Engineer: A phenylalanine sits in a loop between helices of the target, the flagellar protein FliT from a gammaproteobacterium. The binder facing it is a nanobody, numbered sequentially rather than by an antibody scheme.

Target: MSYSEPLWSKVIMMTDKMLDHARQEHWPDVTVIESQRQVLIKQCFDSSTALSALATVRDNIMQVMRVDKEISQLCEKKRASIAIDLNGQRHSRKACQSYQQCG

Starting nanobody: QVQLVETGGGLVQAGGSLRLSCAASGNISSIILMGWFRQAPGKQRELVAQIFSIGIAGYADSVKGRFTISRDNTKGSVYLQMNSLKPEDTAVYYCAALRDMRSLDDYDYWGRGTQVTVSS

The predicted pose of the binder on its target:
């Protein structure tokens, strides 16, 4: 018997929604949903949670972590793309400065 | 490669508290699960508490309600707050970490351990 099934359905749904927002690059929405999900998780797991109770929801935990890993990879890819663009702008400015020194 | 270093062990009176720390270093970005194990002399090593990277934690029946595992996101550290300590909590405590999803029974990395001694 799983007394956590409605909770896990909600946590999984929130996690899928986070991924959808991450794919659309709606990063503030990802952050808001992550915060709301953490509140639910803290309400259900505390210092009295048995290891045997974790075993019953282990697959759901792993599913959530797999999606979180994909979201993190999307975020890192976007951050890397922004860093490349900024470096390109800096090179252009430095080239301009060099020509001014010659001229 | 991951290195784990435990600190915070020591001697404490029954009813007292200790806080163990585990610092993880090296290639730690893929750690999915960390745990605290303990081993008393002549006994098998047992899992005391574990915490997944999303913050979900669980405890052995012998310590639930008394011990709390937590994570410090700014330091990448994992902690075990041990309250209401009993002489039967006396053991060497080990930090362990799992990087990949292959098996949750087979932690990949282990610290050297820290002694906790609870006197009556």
């Amino acid at each position: 018997m799983s007394y956590s099934e409605p909770l896990w359905s909600k946590v999984i749904m929130m996690t899928d929604k986070m991924l959808d927002h991450a794919r659309q690059e709606h990063w503030p929405d990802v952050t808001v949903i992550e915060s709301q999900r953490q509140v639910l998780i803290k309400q259900c797991f505390d210092s009295s949670t048995a290891l045997s109770a974790l075993a019953t929801v282990r697959d759901n935990i792993m599913q959530v972590m797999r999606v979180d890993k994909e979201i993190s990879q999307l975020c890192e890819k976007k951050r890397a793309s922004i860093a490349i663009d900024l470096n390109g702008q800096r090179h252009s400015r430095k080239a301009c400065q060099s020509y001014q020194q010659c001229g | 490669q991951v290195q784990l270093v435990e600190t915070g062990g020591g001697l404490v009176q029954a009813g007292g508290s200790l806080r163990l720390s585990c610092a993880a270093s090296g290639n730690i970005s893929s750690i999915i699960l960390m745990g605290w194990f303990r081993q008393a002399p002549g006994k098998q090593r047992e899992l005391v508490a574990q915490i997944f990277s999303i913050g979900i934690a669980g405890y052995a029946d012998s310590v639930k309600g008394r011990f709390t595992i937590s994570r410090d996101n700014t330091k990448g550290s994992v902690y075990l707050q041990m309250n209401s300590l009993k002489p039967e909590d006396t053991a060497v405590y080990y930090c362990a970490a799992l990087r990949d999803m292959r098996s949750l029974d087979d932690y990949d990395y282990w610290g050297r351990g820290t002694q906790v001694t609870v006197s009556s």

How do they meet?

Analyst: The binder's CDR2 lies against that residue, Phe45, its loop and the neighboring helices, while CDR3 rests on the target helix carrying Arg58, Met62 and Met65. All structures and outcomes here are computed, with nothing measured experimentally. Each trial makes replacements in the reference, the best nanobody so far, and is compared with it.

Engineer: What does the first trial, I32L/S53T/G58N, do?

Analyst: It is predicted to weaken binding greatly. Binder Ile32 originally rests on target Met65, and Gly58 lies close to target Thr49, Leu51 and Leu54. The variant has no reliable pose, so its contacts cannot explain the loss.

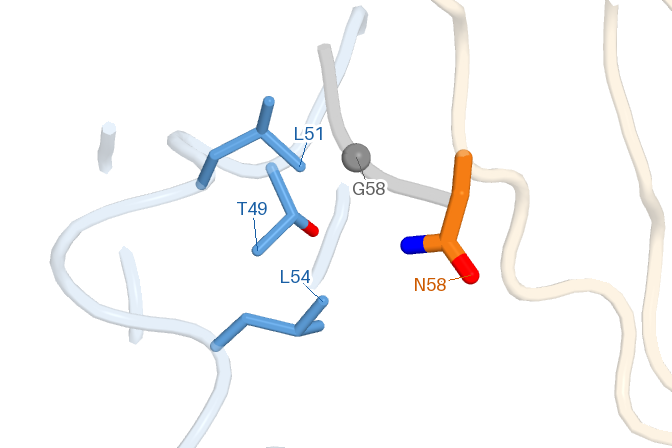
G58N near target Thr49, Leu51 and Leu54, with the old side chain gray, the new one orange and target residues blue. Dashes in these pictures mark polar contacts in a single prediction; the text counts only contacts that most of the models share.

Engineer: And I56L/Y59W/M101L?

Analyst: A large predicted loss, again without a dependable pose. Binder Ile56 normally nestles among target Trp8, Ile41, Phe45 and Ile61. Leucine is equally hydrophobic but branches differently, which may matter, though either accompanying replacement could be responsible.

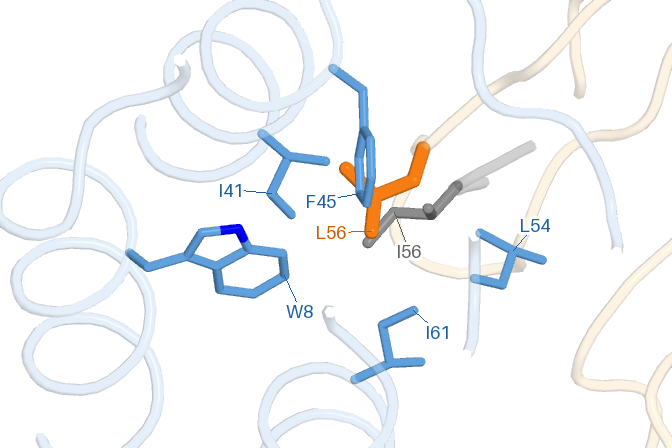
I56L with target Trp8, Ile41, Phe45, Leu54 and Ile61.

Engineer: What about Q50A/I54G?

Analyst: This is expected to be a much weaker binder, and its placement is uncertain. The pair trims side chains that lean on the target, Gln50 on Leu51 and Ile54 on Val64 and Met65, probably sacrificing nonpolar contact.

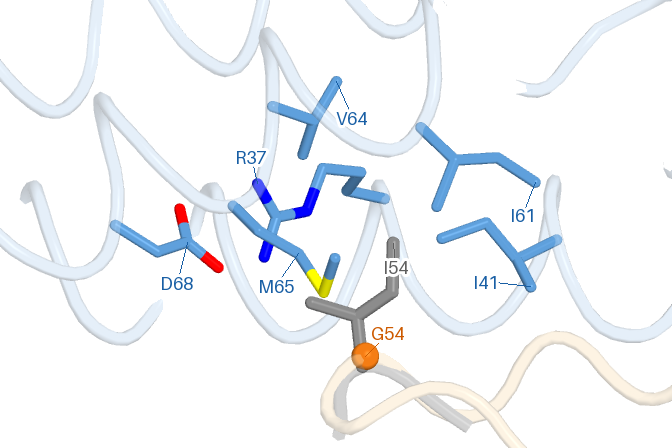
I54G laid onto the earlier pose, near target Ile41, Val64 and Met65.

Engineer: How does I54R/A57I/L104F fare?

Analyst: It is predicted to be very damaging, and no trustworthy pose emerges. Arginine would bring charge to target Val64 and Met65, while phenylalanine enlarges the side chain against target Arg58 and Met62. Either could fit poorly.

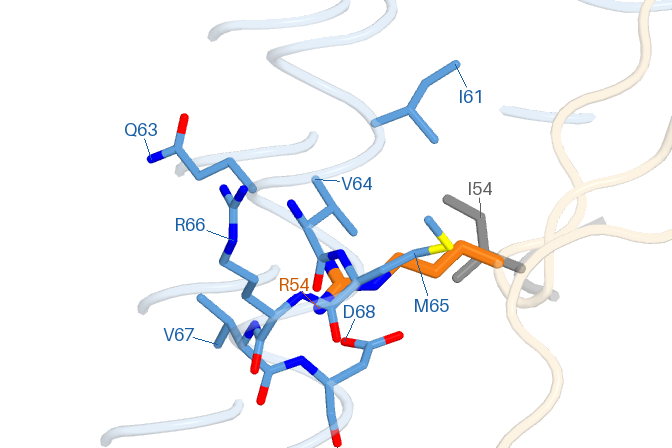
I54R laid onto the earlier pose, near target Val64, Met65 and Asp68.

Engineer: And Q50A/A57I/L98A?

Analyst: A predicted gain, and this becomes the reference. Binder Ala50 now only grazes target Leu51, Ile57 makes slight contact like the alanine before it, and position 98 has no stable contact either way.

The pose shifts, however. The backbones of binder Met101 and Arg102 gain hydrogen bonds to target Arg58, which may outweigh lost contacts such as binder Ile56 with target Trp8. No replacement can be credited alone, but Q50A and A57I also appear in the earlier losses that alter binder Ile54, casting suspicion on that position.

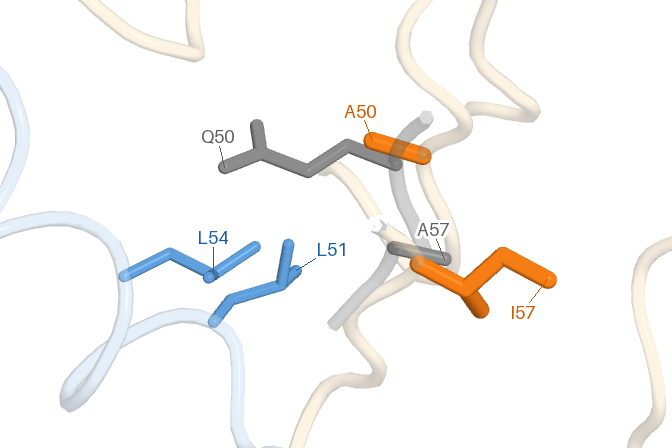
A57I and Q50A with target Leu51 and Leu54.

Engineer: What follows from G58Y/L104M?

Analyst: Binding is predicted to weaken sharply. Binder Tyr58 presses on target Ala50, Leu51 and Leu54, but neighboring Tyr59 loses its backbone hydrogen bonds to target Thr49 and Leu51. The ring may wedge the backbones apart. Binder Met104 also keeps only Leu51 of the target Leu51, Leu54 and Ala55 patch that leucine covers in the shifted pose.

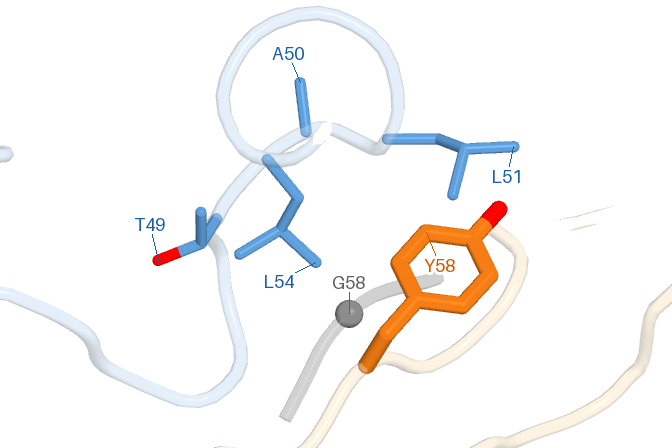
G58Y with target Thr49, Ala50, Leu51 and Leu54.

Engineer: And S53D/I57V?

Analyst: That is expected to be a weaker binder. Position 53 still just brushes target Met65, and position 57 stays at the edge of target Asp46, Thr49 and Leu54. These unchanged contacts do not explain the loss.

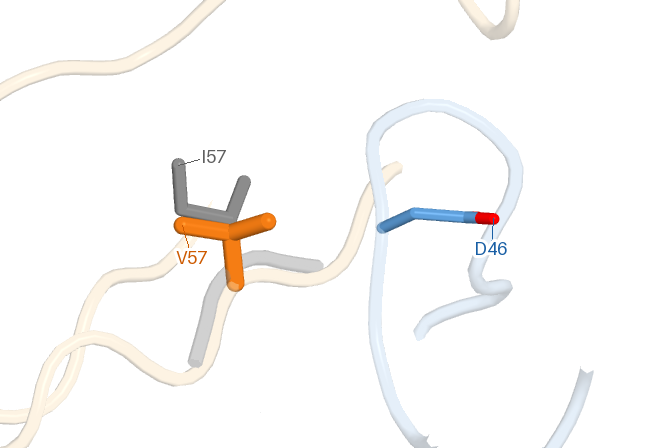
I57V beside target Asp46.

Engineer: What does G58V/Y59F/L104Y give?

Analyst: A large predicted loss. Binder Val58 gains contact with target Leu51 and Leu54, while Phe59 rests on target Ser48 without the backbone bonds that tyrosine makes. Those bonds need no hydroxyl, so crowding by valine is a plausible cause. Binder Tyr104 also leaves leucine's patch for target Arg58.

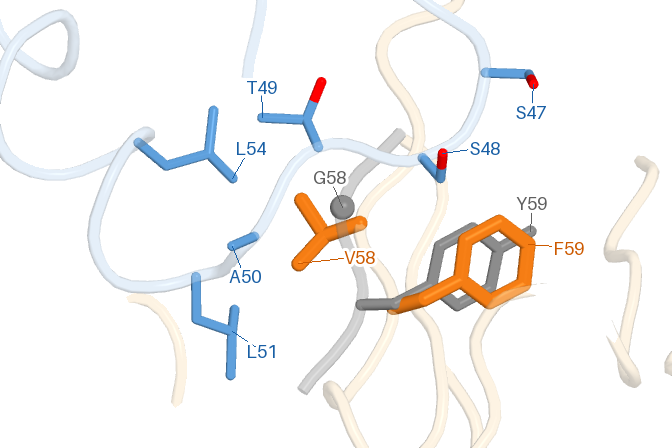
Y59F and G58V along target Ser47 to Leu51 and Leu54.

Engineer: How about I56K/D100E?

Analyst: The pair is predicted to be severely damaging and yields no reliable pose. Binder Asp100 hardly reaches target Met62, whereas Ile56 sits among target Ile41, Phe45, Leu54 and Ile61. Putting lysine's charge in that hydrophobic pocket seems the likelier problem.

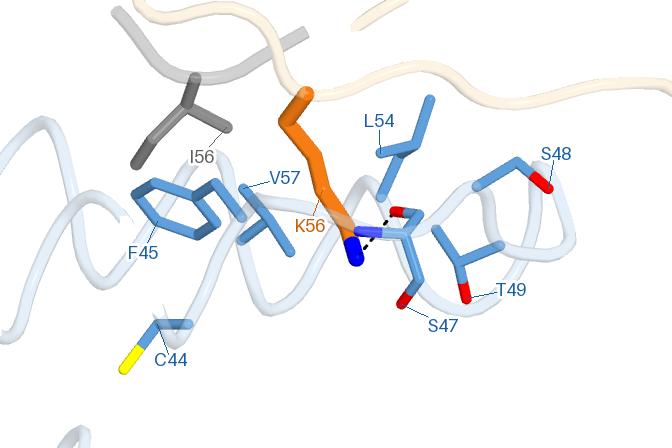
I56K near target Phe45, Leu54 and Val57.

Engineer: And A50P/I54V/Y59W?

Analyst: Expect a much weaker binder. Binder Val54 keeps a backbone hydrogen bond to target Gln38 but loses isoleucine's packing on target Ile41 and Met65. Pro50 gains contact with target Leu51, and Trp59 keeps the backbone pairing while adding a hydrogen bond to target Ser48. Shortening position 54 may be costly, or proline may strain the binder's strand.

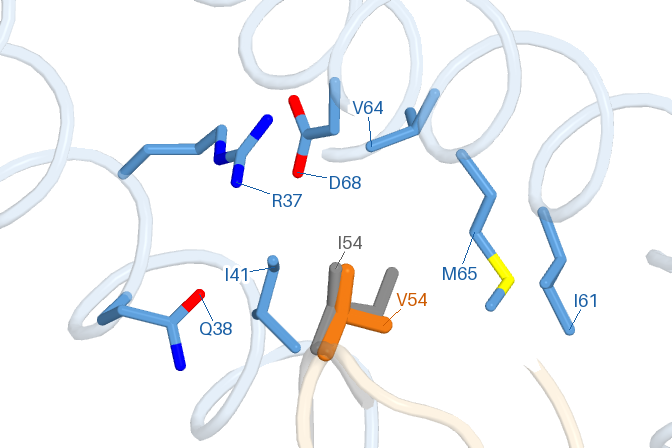
I54V near target Gln38, Ile41 and Met65.

Engineer: What happens with F52L/Y59H?

Analyst: It is predicted to strengthen binding and becomes the reference, retaining Q50A/A57I/L98A. Binder Leu52 covers target Ile61 and Met65, as phenylalanine does. His59 preserves the backbone pairing and adds a hydrogen bond to the backbone of target Ser47, a good match for a polar ring. Binder Ile57 also settles against target Ser47, and Met101 against target Ile61. The new bond plausibly helps, though neither replacement is tested alone.

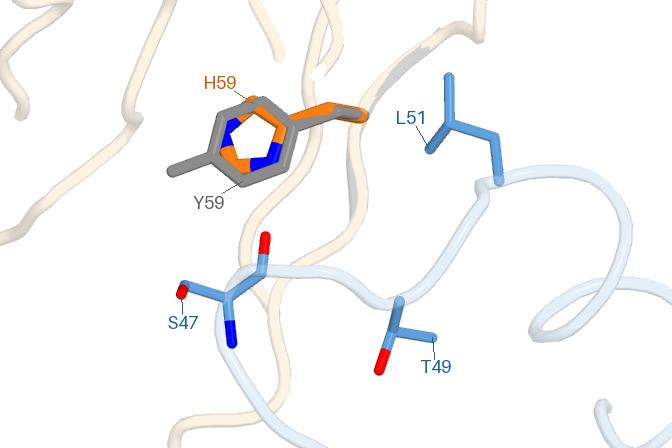
Y59H with target Ser47, Thr49 and Leu51.

Engineer: And G58T/R102Y?

Analyst: The predicted loss is large. Binder Thr58 hydrogen-bonds to the backbone of target Thr49 and Leu51, but His59 loses its own bond to Thr49, so threonine may be disrupting the existing pairing. Binder Tyr102 also lacks the backbone bond that Arg102 makes to target Arg58.

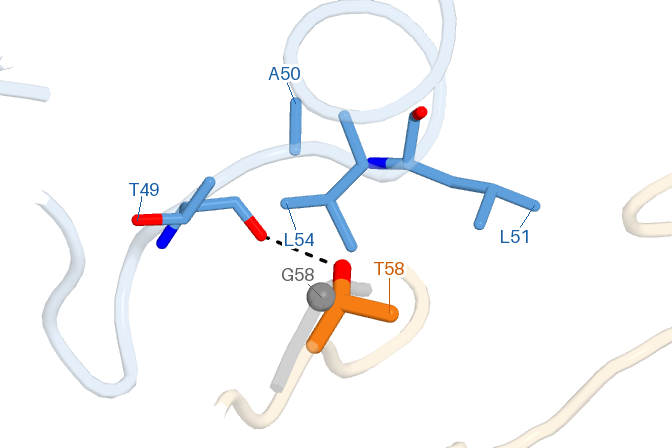
G58T with target Thr49, Ala50, Leu51 and Leu54.

Engineer: Where does I56R/H59D/L104W land?

Analyst: Far below the reference in predicted binding, with no credible pose. It puts charge at the Phe45 pocket, removes the histidine that bonds to target Ser47 and adds bulk beside target Leu51. Any of these could contribute.

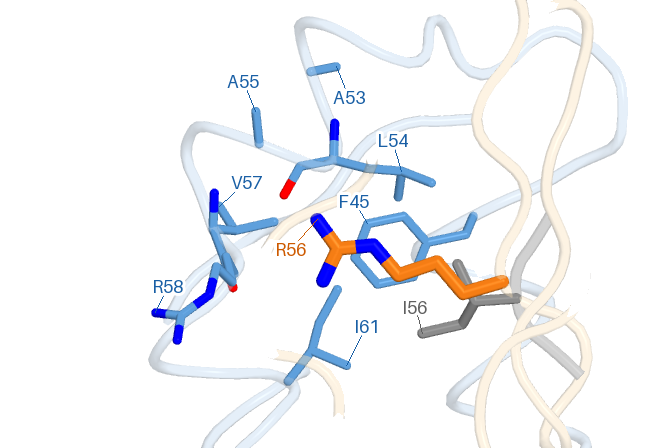
I56R laid onto the earlier pose, near target Phe45, Leu54 and Ile61.

Engineer: And A50M/L52T/I54K?

Analyst: These are predicted to weaken binding substantially. Binder Lys54 forms a salt bridge with target Glu34, but approaches the like charge of target Arg37 and gives up target Ile41. Thr52 loses target Ile61, while Met50 gains packing on target Leu51 and Leu54. The gains apparently cannot offset repulsion and lost hydrophobic contact.

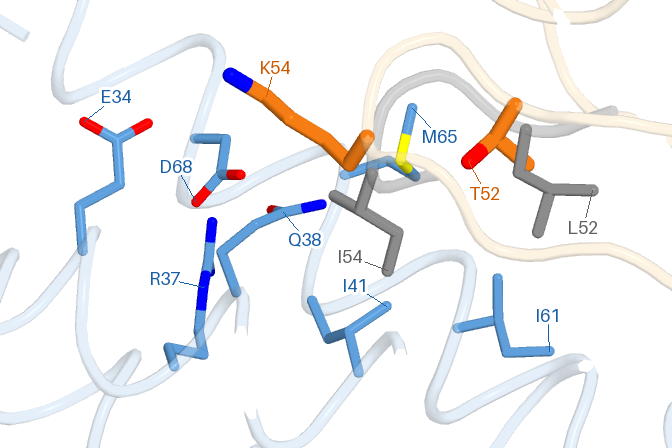
I54K and L52T near target Glu34, Arg37, Ile41, Ile61 and Met65.

Engineer: What about I54G/I57A/G58Y?

Analyst: Another large predicted loss, with the pose unresolved. The replacements strip away binder side chains touching target Ile41, Met65 and Ser47, and insert a ring where the backbones lie close. Their effects cannot be separated.

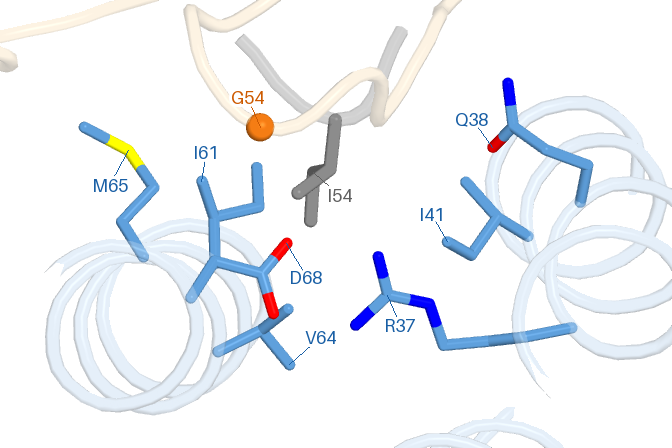
I54G near target Ile41, Ile61, Val64 and Met65.

Engineer: And S53L/I56M?

Analyst: This is expected to be a far weaker binder. Binder Met56 stays in the pocket, reaching target Trp8 but losing target Leu54, and Leu53 only skims target Met65, as serine does. Binder Leu52 and Ile54 both lose their packing on Met65, suggesting that CDR2 sits less snugly.

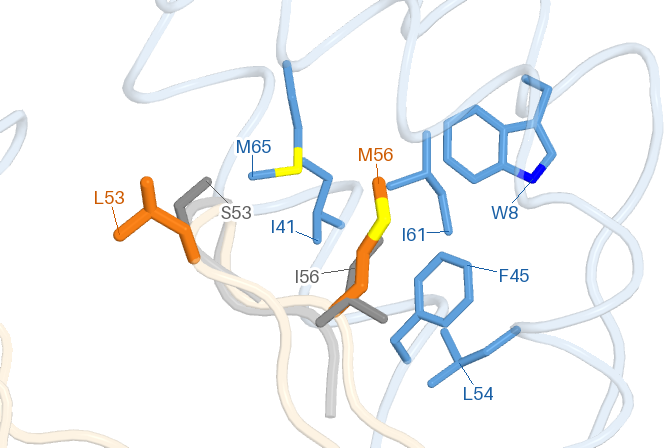
I56M and S53L with target Trp8, Ile41, Phe45, Leu54, Ile61 and Met65.

Engineer: How does A50D/D100N/L104P do?

Analyst: It is predicted to be highly damaging, and no dependable pose is found. Aspartate would place a charge beside target Leu51. Proline would replace the leucine covering that same nonpolar patch and might distort CDR3.

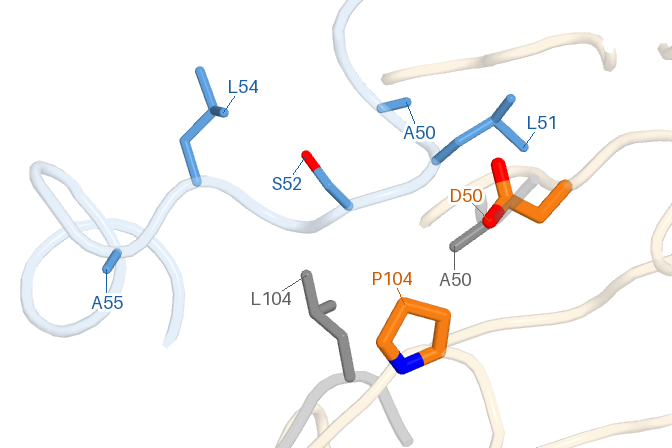
L104P and A50D near target Leu51, Leu54 and Ala55.

Engineer: And S53M/G58I/L104M?

Analyst: Predicted binding weakens greatly. Binder Ile58 packs against target Thr49, Leu51 and Leu54, but binder Leu52, Ile54 and Ile57 each lose contact elsewhere, as though the added bulk displaces CDR2. Met104 again retains only target Leu51, and Met53 remains peripheral.

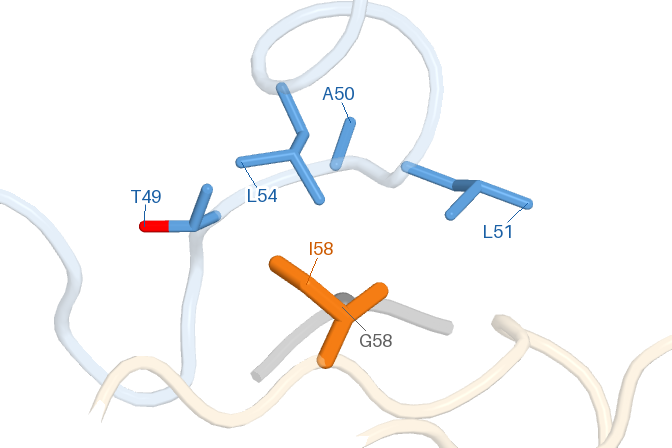
G58I with target Thr49, Ala50, Leu51 and Leu54.

Engineer: What does I56T/D100E/L104F do?

Analyst: It brings a large predicted loss and a shifted pose. Binder Thr56 touches target Trp8, Ile41 and Phe45 but no longer Leu54 or Ile61, perhaps being too small and polar to fill the pocket. Phe104 loses target Leu51, and Glu100 makes no lasting contact.

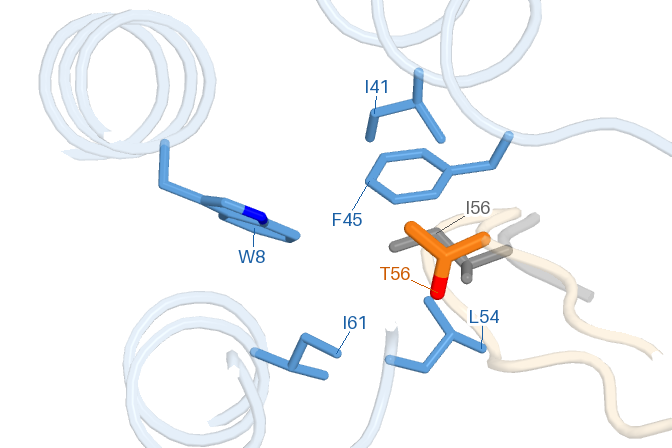
I56T with target Trp8, Ile41, Phe45, Leu54 and Ile61.

Engineer: Which design is best overall?

Analyst: The one carrying Q50A/F52L/A57I/Y59H/L98A, which has a confidently modelled interface and is expected to be a stronger binder than the start.

Final nanobody: QVQLVETGGGLVQAGGSLRLSCAASGNISSIILMGWFRQAPGKQRELVAAILSIGIIGHADSVKGRFTISRDNTKGSVYLQMNSLKPEDTAVYYCAAARDMRSLDDYDYWGRGTQVTVSS

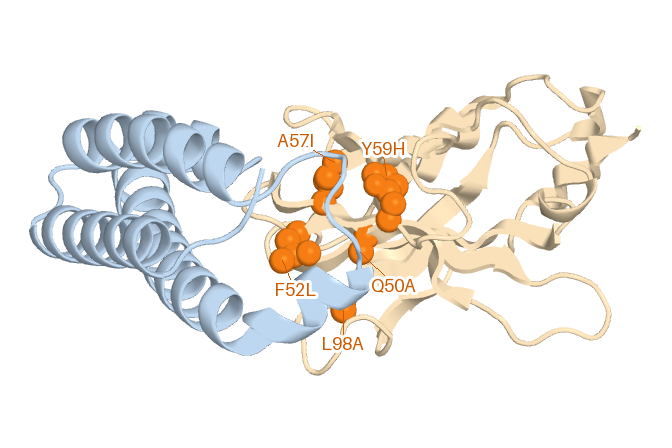
The final complex, target pale blue and binder pale orange, with side chains that differ from the start as orange spheres.

Engineer: What does this target want from a binder?

Analyst: The predictions favor well-fitted hydrophobic side chains, with the caveat that every trial combines replacements. Binder Ile56 fills the pocket of target Ile41, Phe45, Leu54 and Ile61. Binder Ile32, Leu52, Ile54 and Met101 surround target Met65, while Leu104 and framework Leu47 cover target Leu51.

They also favor close backbone contact. That means glycine at binder position 58, His59 bonding to the backbone of target Ser47, Thr49 and Leu51, and the CDR3 backbone bonding to target Arg58. Small alanine at binder position 50 and isoleucine at 57 suit this arrangement.

They argue against charge or shorter side chains at binder positions 54 and 56, any side chain at 58, and reshaping Leu104. Even added contacts accompany predicted losses when the existing packing or backbone pairing gives way.